A tryptophan ends the chain of the target, a CoA-binding domain-containing protein from Elusimicrobiota, and lends its broad aromatic ring to a site made of helices and loops. The binder is a 93-residue minibinder. All structures and binding outcomes described here are computer predictions rather than measurements.

Target sequence: MNPKEYSLIAVVGVSDDASKYGHKIFRDLINAGYPVKGVNPKGGFVLGHNLYKSLSEIERKPELVITVVPPAATVLVVEECNKLGIKTVWMQPGSQSPEALEKAGAYGIKTVTACFMVAKDVW

Starting binder sequence: MTDEEIREALRDIRSRALKLVEKFADEKLSSETAYYLREYREKLDSPSDDPADVIDDWMDAFYNLMKLAGGGKEYAYAFDALMNELFEIADEE

The predicted pose of the binder on its target:
């Protein structure tokens, strides 16, 4: 793994419920030393981090956005990334859709549809 | 999906997951890896009839099995695919 590969990662879909995929991913990225911020429209405080309610609230623009949300929500995340000039979206299993991929392509946003943890050997 | 269709889909996922665990167990594993493999397998082997309970338990098991198999490994990708199928069932509930 290479925690310094990204200057800032935003994880969209972080939950305070430890049984949820978004919580586990957030926890393990923190433990691996990745520079991460968590996003959840409901806000919250998870693993010592205040969650942002949207990507636009994060003062530093994330280099990478990881989605751990249902496919319909991923479409909205891709639209927000376009507005903010974020150029890379990594869609976790269960988070992708043909529509989200099509819009990302139209916006010139690079996409990866895979588990980040496996692909980057985070563990 | 109907309740019965959901249960049938979950039984199919479990069957394939157990076979994958058996193949993984046939590898030369450290004692520690073998111990945790057995622990996570037990979550798949004691099914509830409540889909919501099953889905959460198996999500946890698949995540930890991917972690146990390590990044970039054949088994990690295989458990990842099963986890994606489980997400799809959770969305249709």
């Amino acid at each position: 793994m290479n925690p310094k590969e990204y200057s800032l990662i935003a994880v969209v879909g972080v939950s305070d419920d430890a049984s949820k995929y978004g919580h586990k991913i957030f926890r393990d990225l923190i433990n691996a030393g990745y520079p991460v911020k968590g996003v959840n429209p409901k806000g919250g405080f998870v693993l010592g981090h205040n969650l942002y309610k949207s990507l636009s609230e994060i003062e530093r623009k994330p280099e990478l956005v990881i989605t751990v949300v249902p496919p319909a929500a991923t479409v909205l995340v891709v639209e927000e990334c376009n507005k903010l000039g974020i150029k890379t979206v990594w869609m976790q299993p269960g988070s992708q859709s043909p529509e989200a991929l099509e819009k990302a392509g139209a916006y010139g946003i690079k996409t990866v549809t895979a588990c980040f943890m496996v692909a980057k050997d985070v563990w | 999906m109907t309740d019965e269709e959901i249960r049938e889909a979950l039984r199919d996922i479990r069957s394939r997951a157990l076979k994958l665990v058996e193949k993984f167990a046939d590898e030369k594993l450290s004692s520690e890896t073998a111990y945790y493999l057995r622990e996570y397998r037990e979550k798949l082997d004691s099914p509830s009839d409540d889909p919501a309970d099953v889905i959460d338990d198996w999500m946890d098991a698949f995540y930890n099995l991917m972690k146990l198999a390590g990044g970039g490994k054949e088994y990690a990708y295989a458990f990842d695919a099963l986890m994606n199928e489980l997400f799809e069932i959770a969305d249709e509930e």

The binder meets the target through helices 3 and 4. Helix 3 lies against the target's Tyr21 and terminal Trp123 and forms salt bridges with Lys20, Lys24 and Asp28, while helix 4 reaches Val118, Pro93 and Gly94. Each mutant is compared with its parent, the best design up to that point. Changes are always made in the binder, and the residues named as contact partners belong to the target.

The first mutant is Y63L+Y77I. Tyr63, on helix 3, rests against Tyr21, Lys24 and Trp123 and hydrogen-bonds to Asp28 and the Lys24 backbone; Tyr77, on helix 4, covers Val118. The pair is computed to be strongly unfavorable, and no reliable binding arrangement emerges. Aliphatic side chains offer neither ring nor hydroxyl, although the loss cannot be assigned to one position.

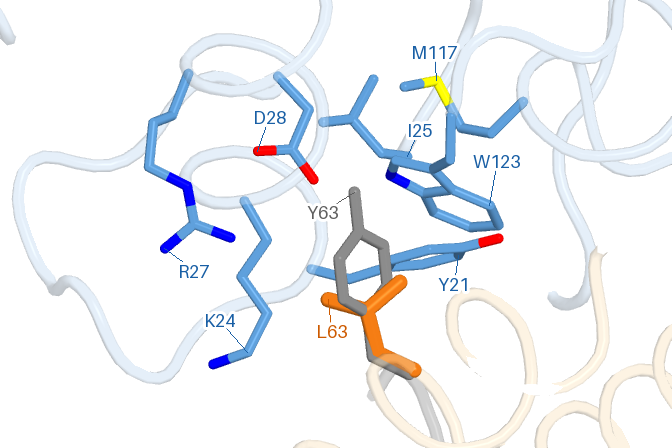
Y63L overlaid on the parent's pose near Tyr21, Lys24, Asp28 and Trp123, with the old side chain gray, the new one orange and target residues blue. In every panel, a dashed line is a polar contact in that particular model; the text follows the consensus of the predictions, so the two can differ.

Y63W+D91E alters the same tyrosine along with Asp91, which grazes Pro71 from helix 4. This too is computed to be highly unfavorable, leaving the binder's placement uncertain. Tryptophan is aromatic, but it is bulkier and probably cannot reproduce the hydroxyl's bonding; a contribution from Glu91 is not excluded.

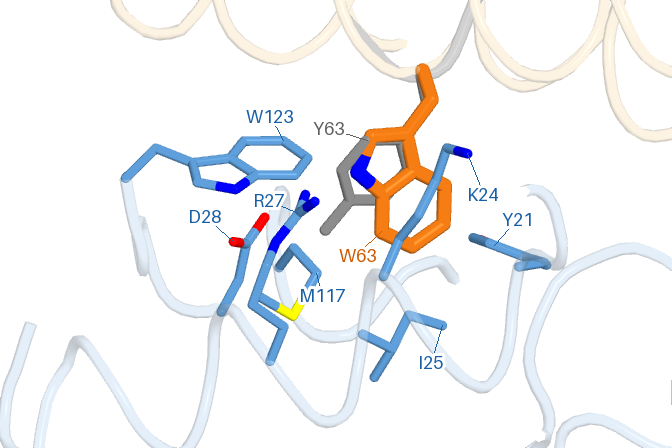
Y63W overlaid on the parent's pose beside Tyr21, Lys24, Asp28 and Trp123.

N84G removes a helix 4 side chain that leans on Pro93 and hydrogen-bonds to the Gly94 backbone. The change is computed to be favorable, and the mutant becomes the parent. Gly84 only brushes that loop, and binder Phe87 loses Pro93, but binder Asp80 now meets Pro93 and Cys115, and binder Lys73 forms a salt bridge with Asp121. Removing the side chain may let the helix settle more closely.

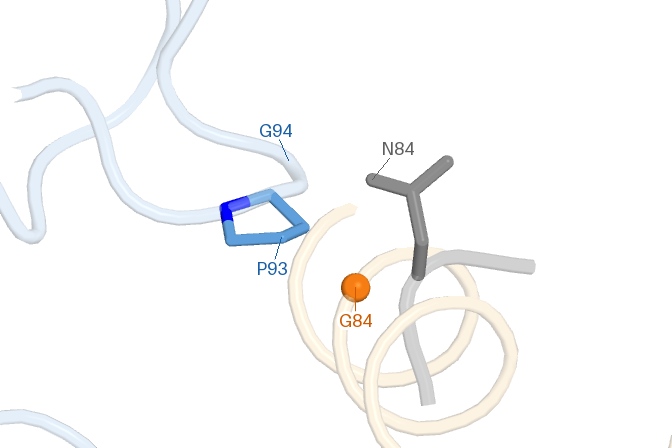
N84G opposite Pro93 and Gly94.

In D80V+F87M, both changes lie on helix 4. Asp80 hydrogen-bonds to Tyr21 and touches Pro93 and Cys115, while Phe87 contacts Tyr21, Val68, Val69 and Gly94. Together they are computed to be unfavorable. Val80 keeps the nonpolar contacts but cannot make the hydrogen bond, and Met87 loses Val69; either could contribute.

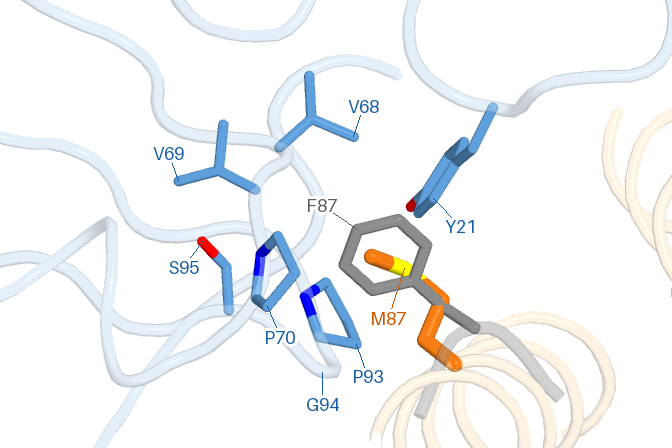
F87M among Tyr21, Val68, Val69 and Gly94.

E88K+E93D affects Glu88, which lies against Gly94 from helix 4, and the terminal Glu93, which faintly contacts Lys42. The computed effect is neutral, so the parent stays. Lys88 still touches Gly94, and Asp93 has no lasting partner, suggesting that charge at position 88 matters little.

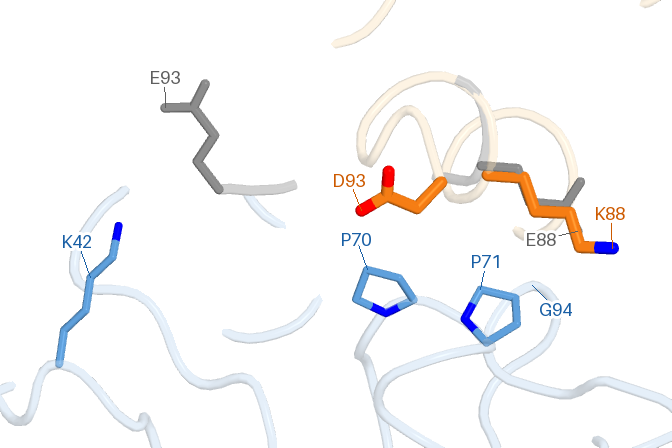
E88K+E93D near Lys42, Pro70, Pro71 and Gly94.

G70S+D80S pairs a helix 3 glycine that has no consistent contact with the aspartate bonded to Tyr21. Computed to be favorable, this mutant replaces the parent. Ser70 reaches Trp123, Ser80 only skims Pro93 and Cys115, and binder Met66 gains Cys115. The Asp80 hydrogen bond is thus dispensable here. The gain may come from added cover for Trp123, a smaller uncharged residue beside Pro93, or both.

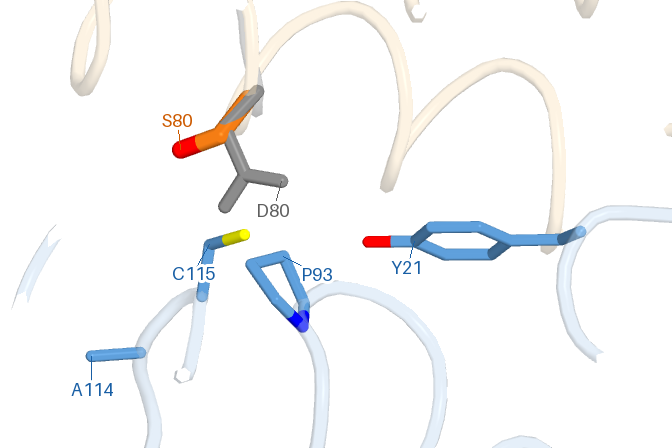
D80S beside Tyr21, Pro93 and Cys115.

D56S+Y77F changes Asp56 of helix 3, now only loosely engaged with Lys20, and Tyr77, which covers Val118 and Ala119. The pair is computed to make little difference and is not retained. Ser56 grazes Ser19, while Phe77 preserves the tyrosine's contacts, so the hydroxyl at position 77 appears unnecessary.

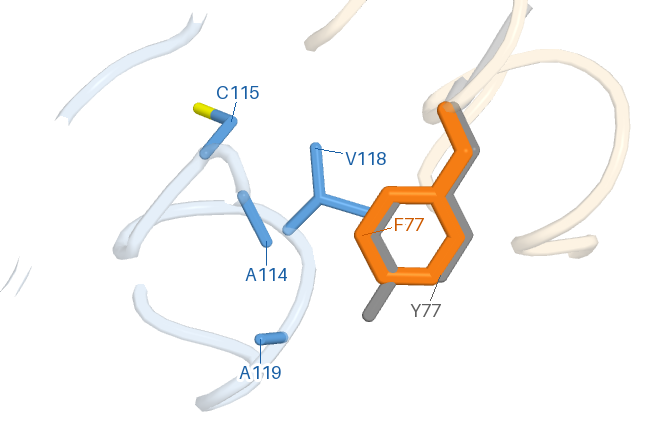
Y77F facing Val118 and Ala119.

K23E+F87M combines a charge reversal on helix 1, away from the interface, with replacement of the ring that spans Tyr21, Val68, Val69, Gly94 and Ser95. The computed outcome is essentially level, and the parent is kept. Glu23 finds no partner either. Met87 holds Val68, Gly94 and Ser95, and binder Asp56 gains Ser19, so flexible methionine seems an adequate substitute.

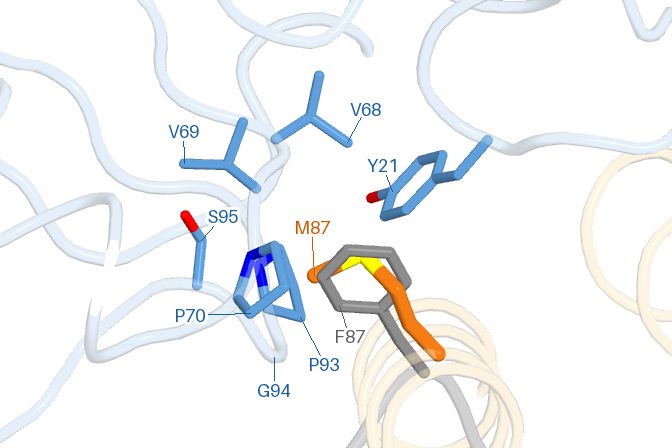
F87M near Tyr21, Val68, Val69, Gly94 and Ser95.

Y63R changes only the tyrosine lodged among Tyr21, Lys24, Asp28 and Trp123. The substitution is computed to be severely unfavorable, with no dependable complex. Arginine could in principle pair with Asp28, but it gives up the ring and brings positive charge toward Lys24 and Arg27.

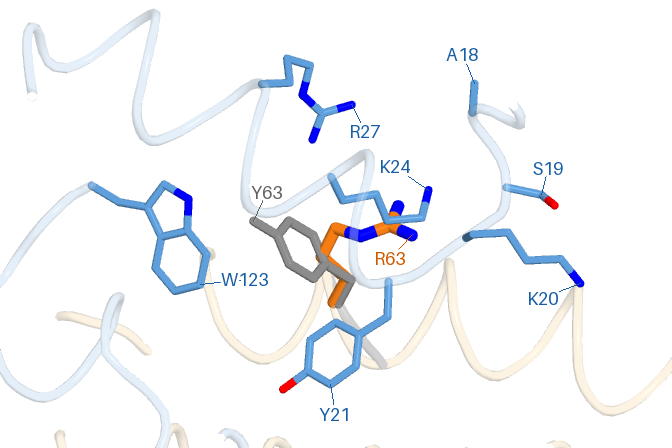
Y63R overlaid on the parent's pose near Lys20, Tyr21, Lys24, Arg27 and Trp123.

Y63E+M66W puts the opposite charge there and enlarges Met66, which touches Cys115, Val118 and Trp123 from the next turn of helix 3. Again the result is computed to be strongly unfavorable, and the binder has no well-defined position. Glutamate may be repelled by Asp28, and tryptophan may crowd the patch; the two effects are not separable.

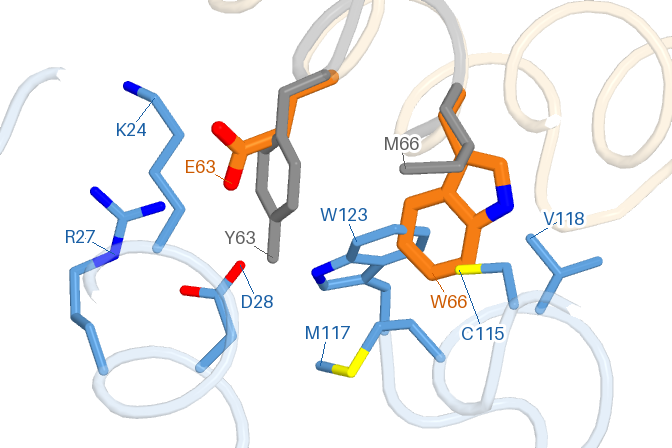
Y63E+M66W overlaid on the parent's pose among Lys24, Asp28, Cys115, Val118 and Trp123.

Y63Q places a neutral amide in the same pocket between Tyr21 and Trp123. Even without a charge, the change is computed to be very unfavorable and yields no trustworthy pose. Taken together, the substitutions suggest that the pocket needs both the ring's shape and a precisely placed hydroxyl.

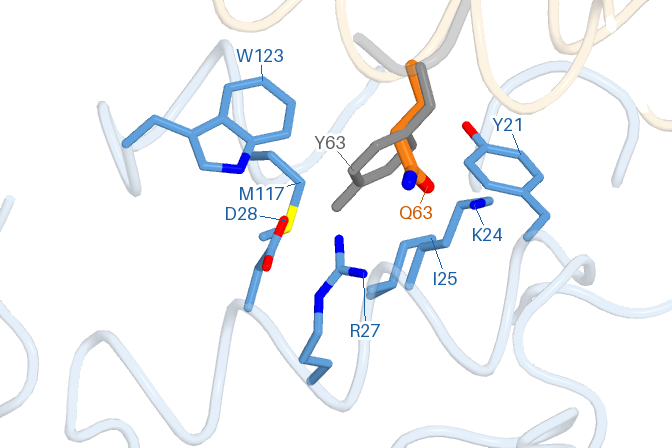
Y63Q overlaid on the parent's pose beside Tyr21, Lys24, Asp28 and Trp123.

Y77H+F87L replaces two aromatic residues of helix 4, one over Val118 and Ala119, the other reaching from Tyr21 to Ser95. This combination is computed to be unfavorable. His77 retains only Val118 and Leu87 only Gly94, so reduced nonpolar coverage at either or both sites is the likely cost.

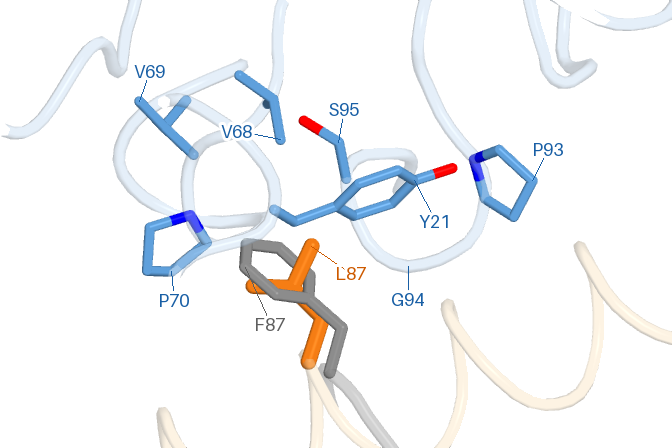
F87L near Tyr21, Val68, Val69 and Gly94.

M66Y alters only the methionine against Cys115, Val118 and Trp123. A large unfavorable effect is computed, and the model cannot place the binder with confidence. A rigid ring probably does not fit where a slender, flexible chain does.

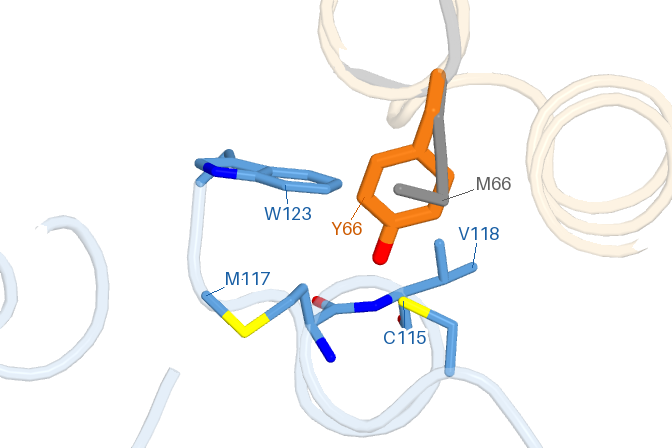
M66Y overlaid on the parent's pose among Cys115, Met117, Val118 and Trp123.

G84H+F87M restores a side chain where glycine brushes Pro93 and Gly94, and exchanges the neighboring phenylalanine that lies by Tyr21 and Val68. The mutant is computed to be unfavorable. His84 touches Pro93 and bonds to the Gly94 backbone, much as asparagine did, while Met87 keeps only Tyr21 and Gly94, and binder Glu88 loses Gly94. Since F87M was tolerated alongside K23E, bulk at position 84 is the likelier cause.

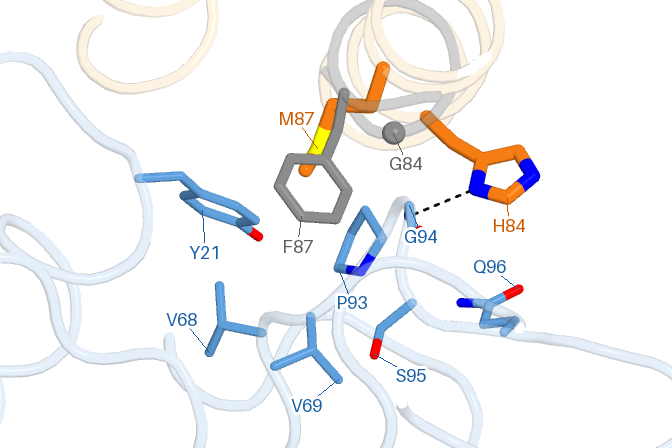
G84H+F87M beside Tyr21, Val68, Pro93 and Gly94.

Y77V+G84Y shrinks the residue over Val118 and Ala119 and enlarges the one facing Pro93. The exchange is computed to be markedly unfavorable. Tyr84 bonds to the backbone of the target's Met91 and Ala114 and touches Gln92, Pro93, Gln96 and Thr113. However, Val77 scarcely reaches Val118, binder Lys73 loses its bond to Ala119, and binder Phe87 leaves Val68 and Val69. The new contacts may come at the price of displacing helix 4.

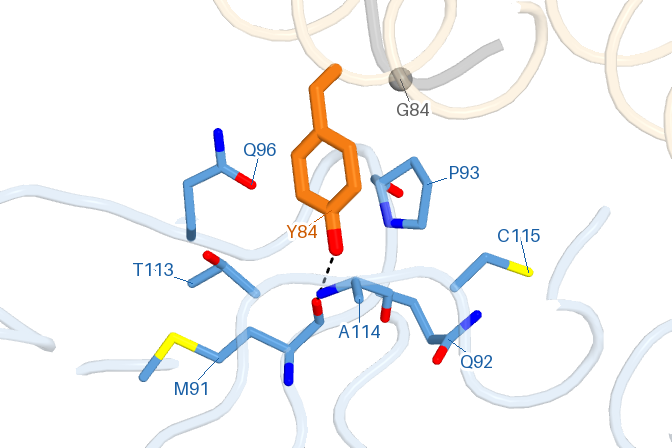
G84Y among the target's Met91, Gln92, Pro93, Gln96, Thr113 and Ala114.

M66R substitutes a long, charged chain for the methionine beside Cys115, Val118 and Trp123. It is computed to be deeply unfavorable, with no credible docking arrangement. Arginine is flexible, but this nonpolar patch probably cannot compensate for burying its charge.

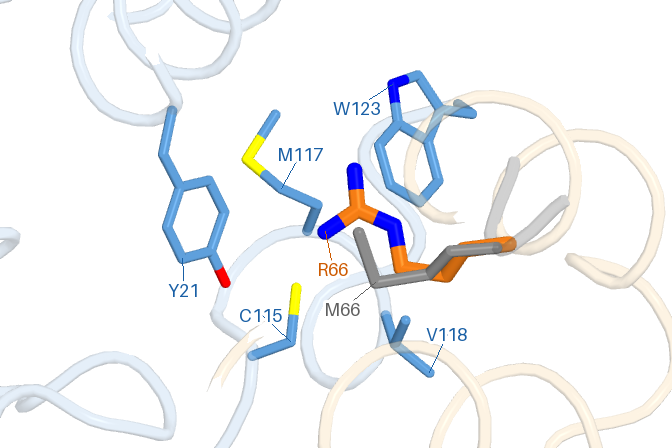
M66R overlaid on the parent's pose near Cys115, Met117, Val118 and Trp123.

F87M+D91Y changes the phenylalanine spanning Tyr21, Val68, Val69, Gly94 and Ser95, together with Asp91, which lightly touches Pro70. The pair is computed to be favorable and is carried forward. Met87 keeps only Tyr21, whereas Tyr91 lies against Val69, Pro70, Pro71 and Gly94 and hydrogen-bonds to the backbone of Val68 and Val69. Binder Lys73 also gains a bond to the Val118 backbone. Tyr91 plausibly drives the gain, though it is not tested alone and Met87 may make room for it.

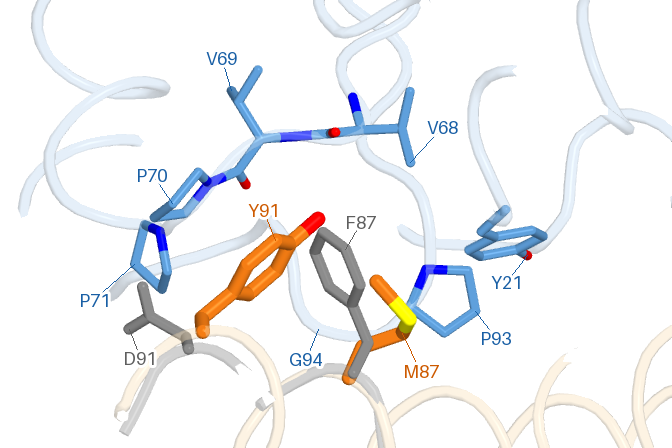
F87M+D91Y against Tyr21, Val68, Val69, Pro70, Pro71 and Gly94.

This mutant, carrying G70S+D80S+N84G+F87M+D91Y, is the best design overall. Its predicted binding is far better than that of the start, and its interface is modelled with confidence.

Final binder sequence: MTDEEIREALRDIRSRALKLVEKFADEKLSSETAYYLREYREKLDSPSDDPADVIDDWMDAFYNLMKLASGGKEYAYAFSALMGELMEIAYEE

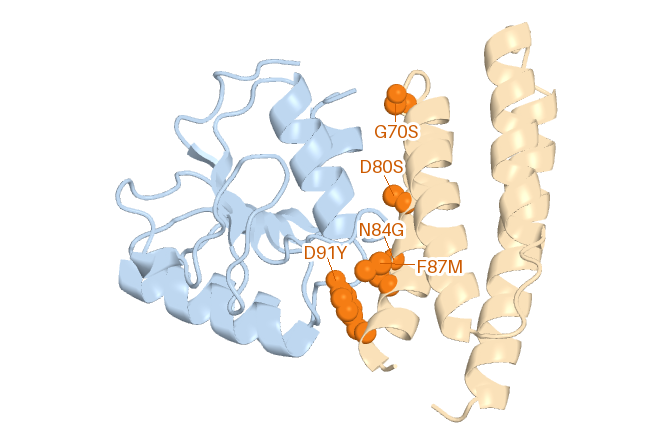
The final complex, with the target pale blue, the binder pale orange and side chains that differ from the start shown as orange spheres.

On helix 3, the predictions favor tyrosine at position 63, between the target's Tyr21 and Trp123 and bonded to Asp28, and methionine at position 66, against Cys115 and Trp123. Every mutant that replaces either is computed to be strongly unfavorable. Around them, binder Ser70 adds contact with Trp123, and binder Asp56, Asp60 and Lys67 pair with Lys20, Lys24 and Asp28, although Asp56 appears replaceable.

On helix 4, the predictions favor tyrosine or phenylalanine at position 77 over Val118 and Ala119, with binder Lys73 nearby reaching Asp121. Opposite the target's Pro93 they favor small residues, serine at 80 and glycine at 84. Position 87 accepts phenylalanine or methionine, and with methionine there, tyrosine at 91 suits the Val68 to Pro71 loop by combining a flat nonpolar face with backbone hydrogen bonds. The computed results argue against charge or rigid bulk at 66, the loss of tyrosine at 63, smaller residues at 77, and large side chains at 84, even when these make new contacts.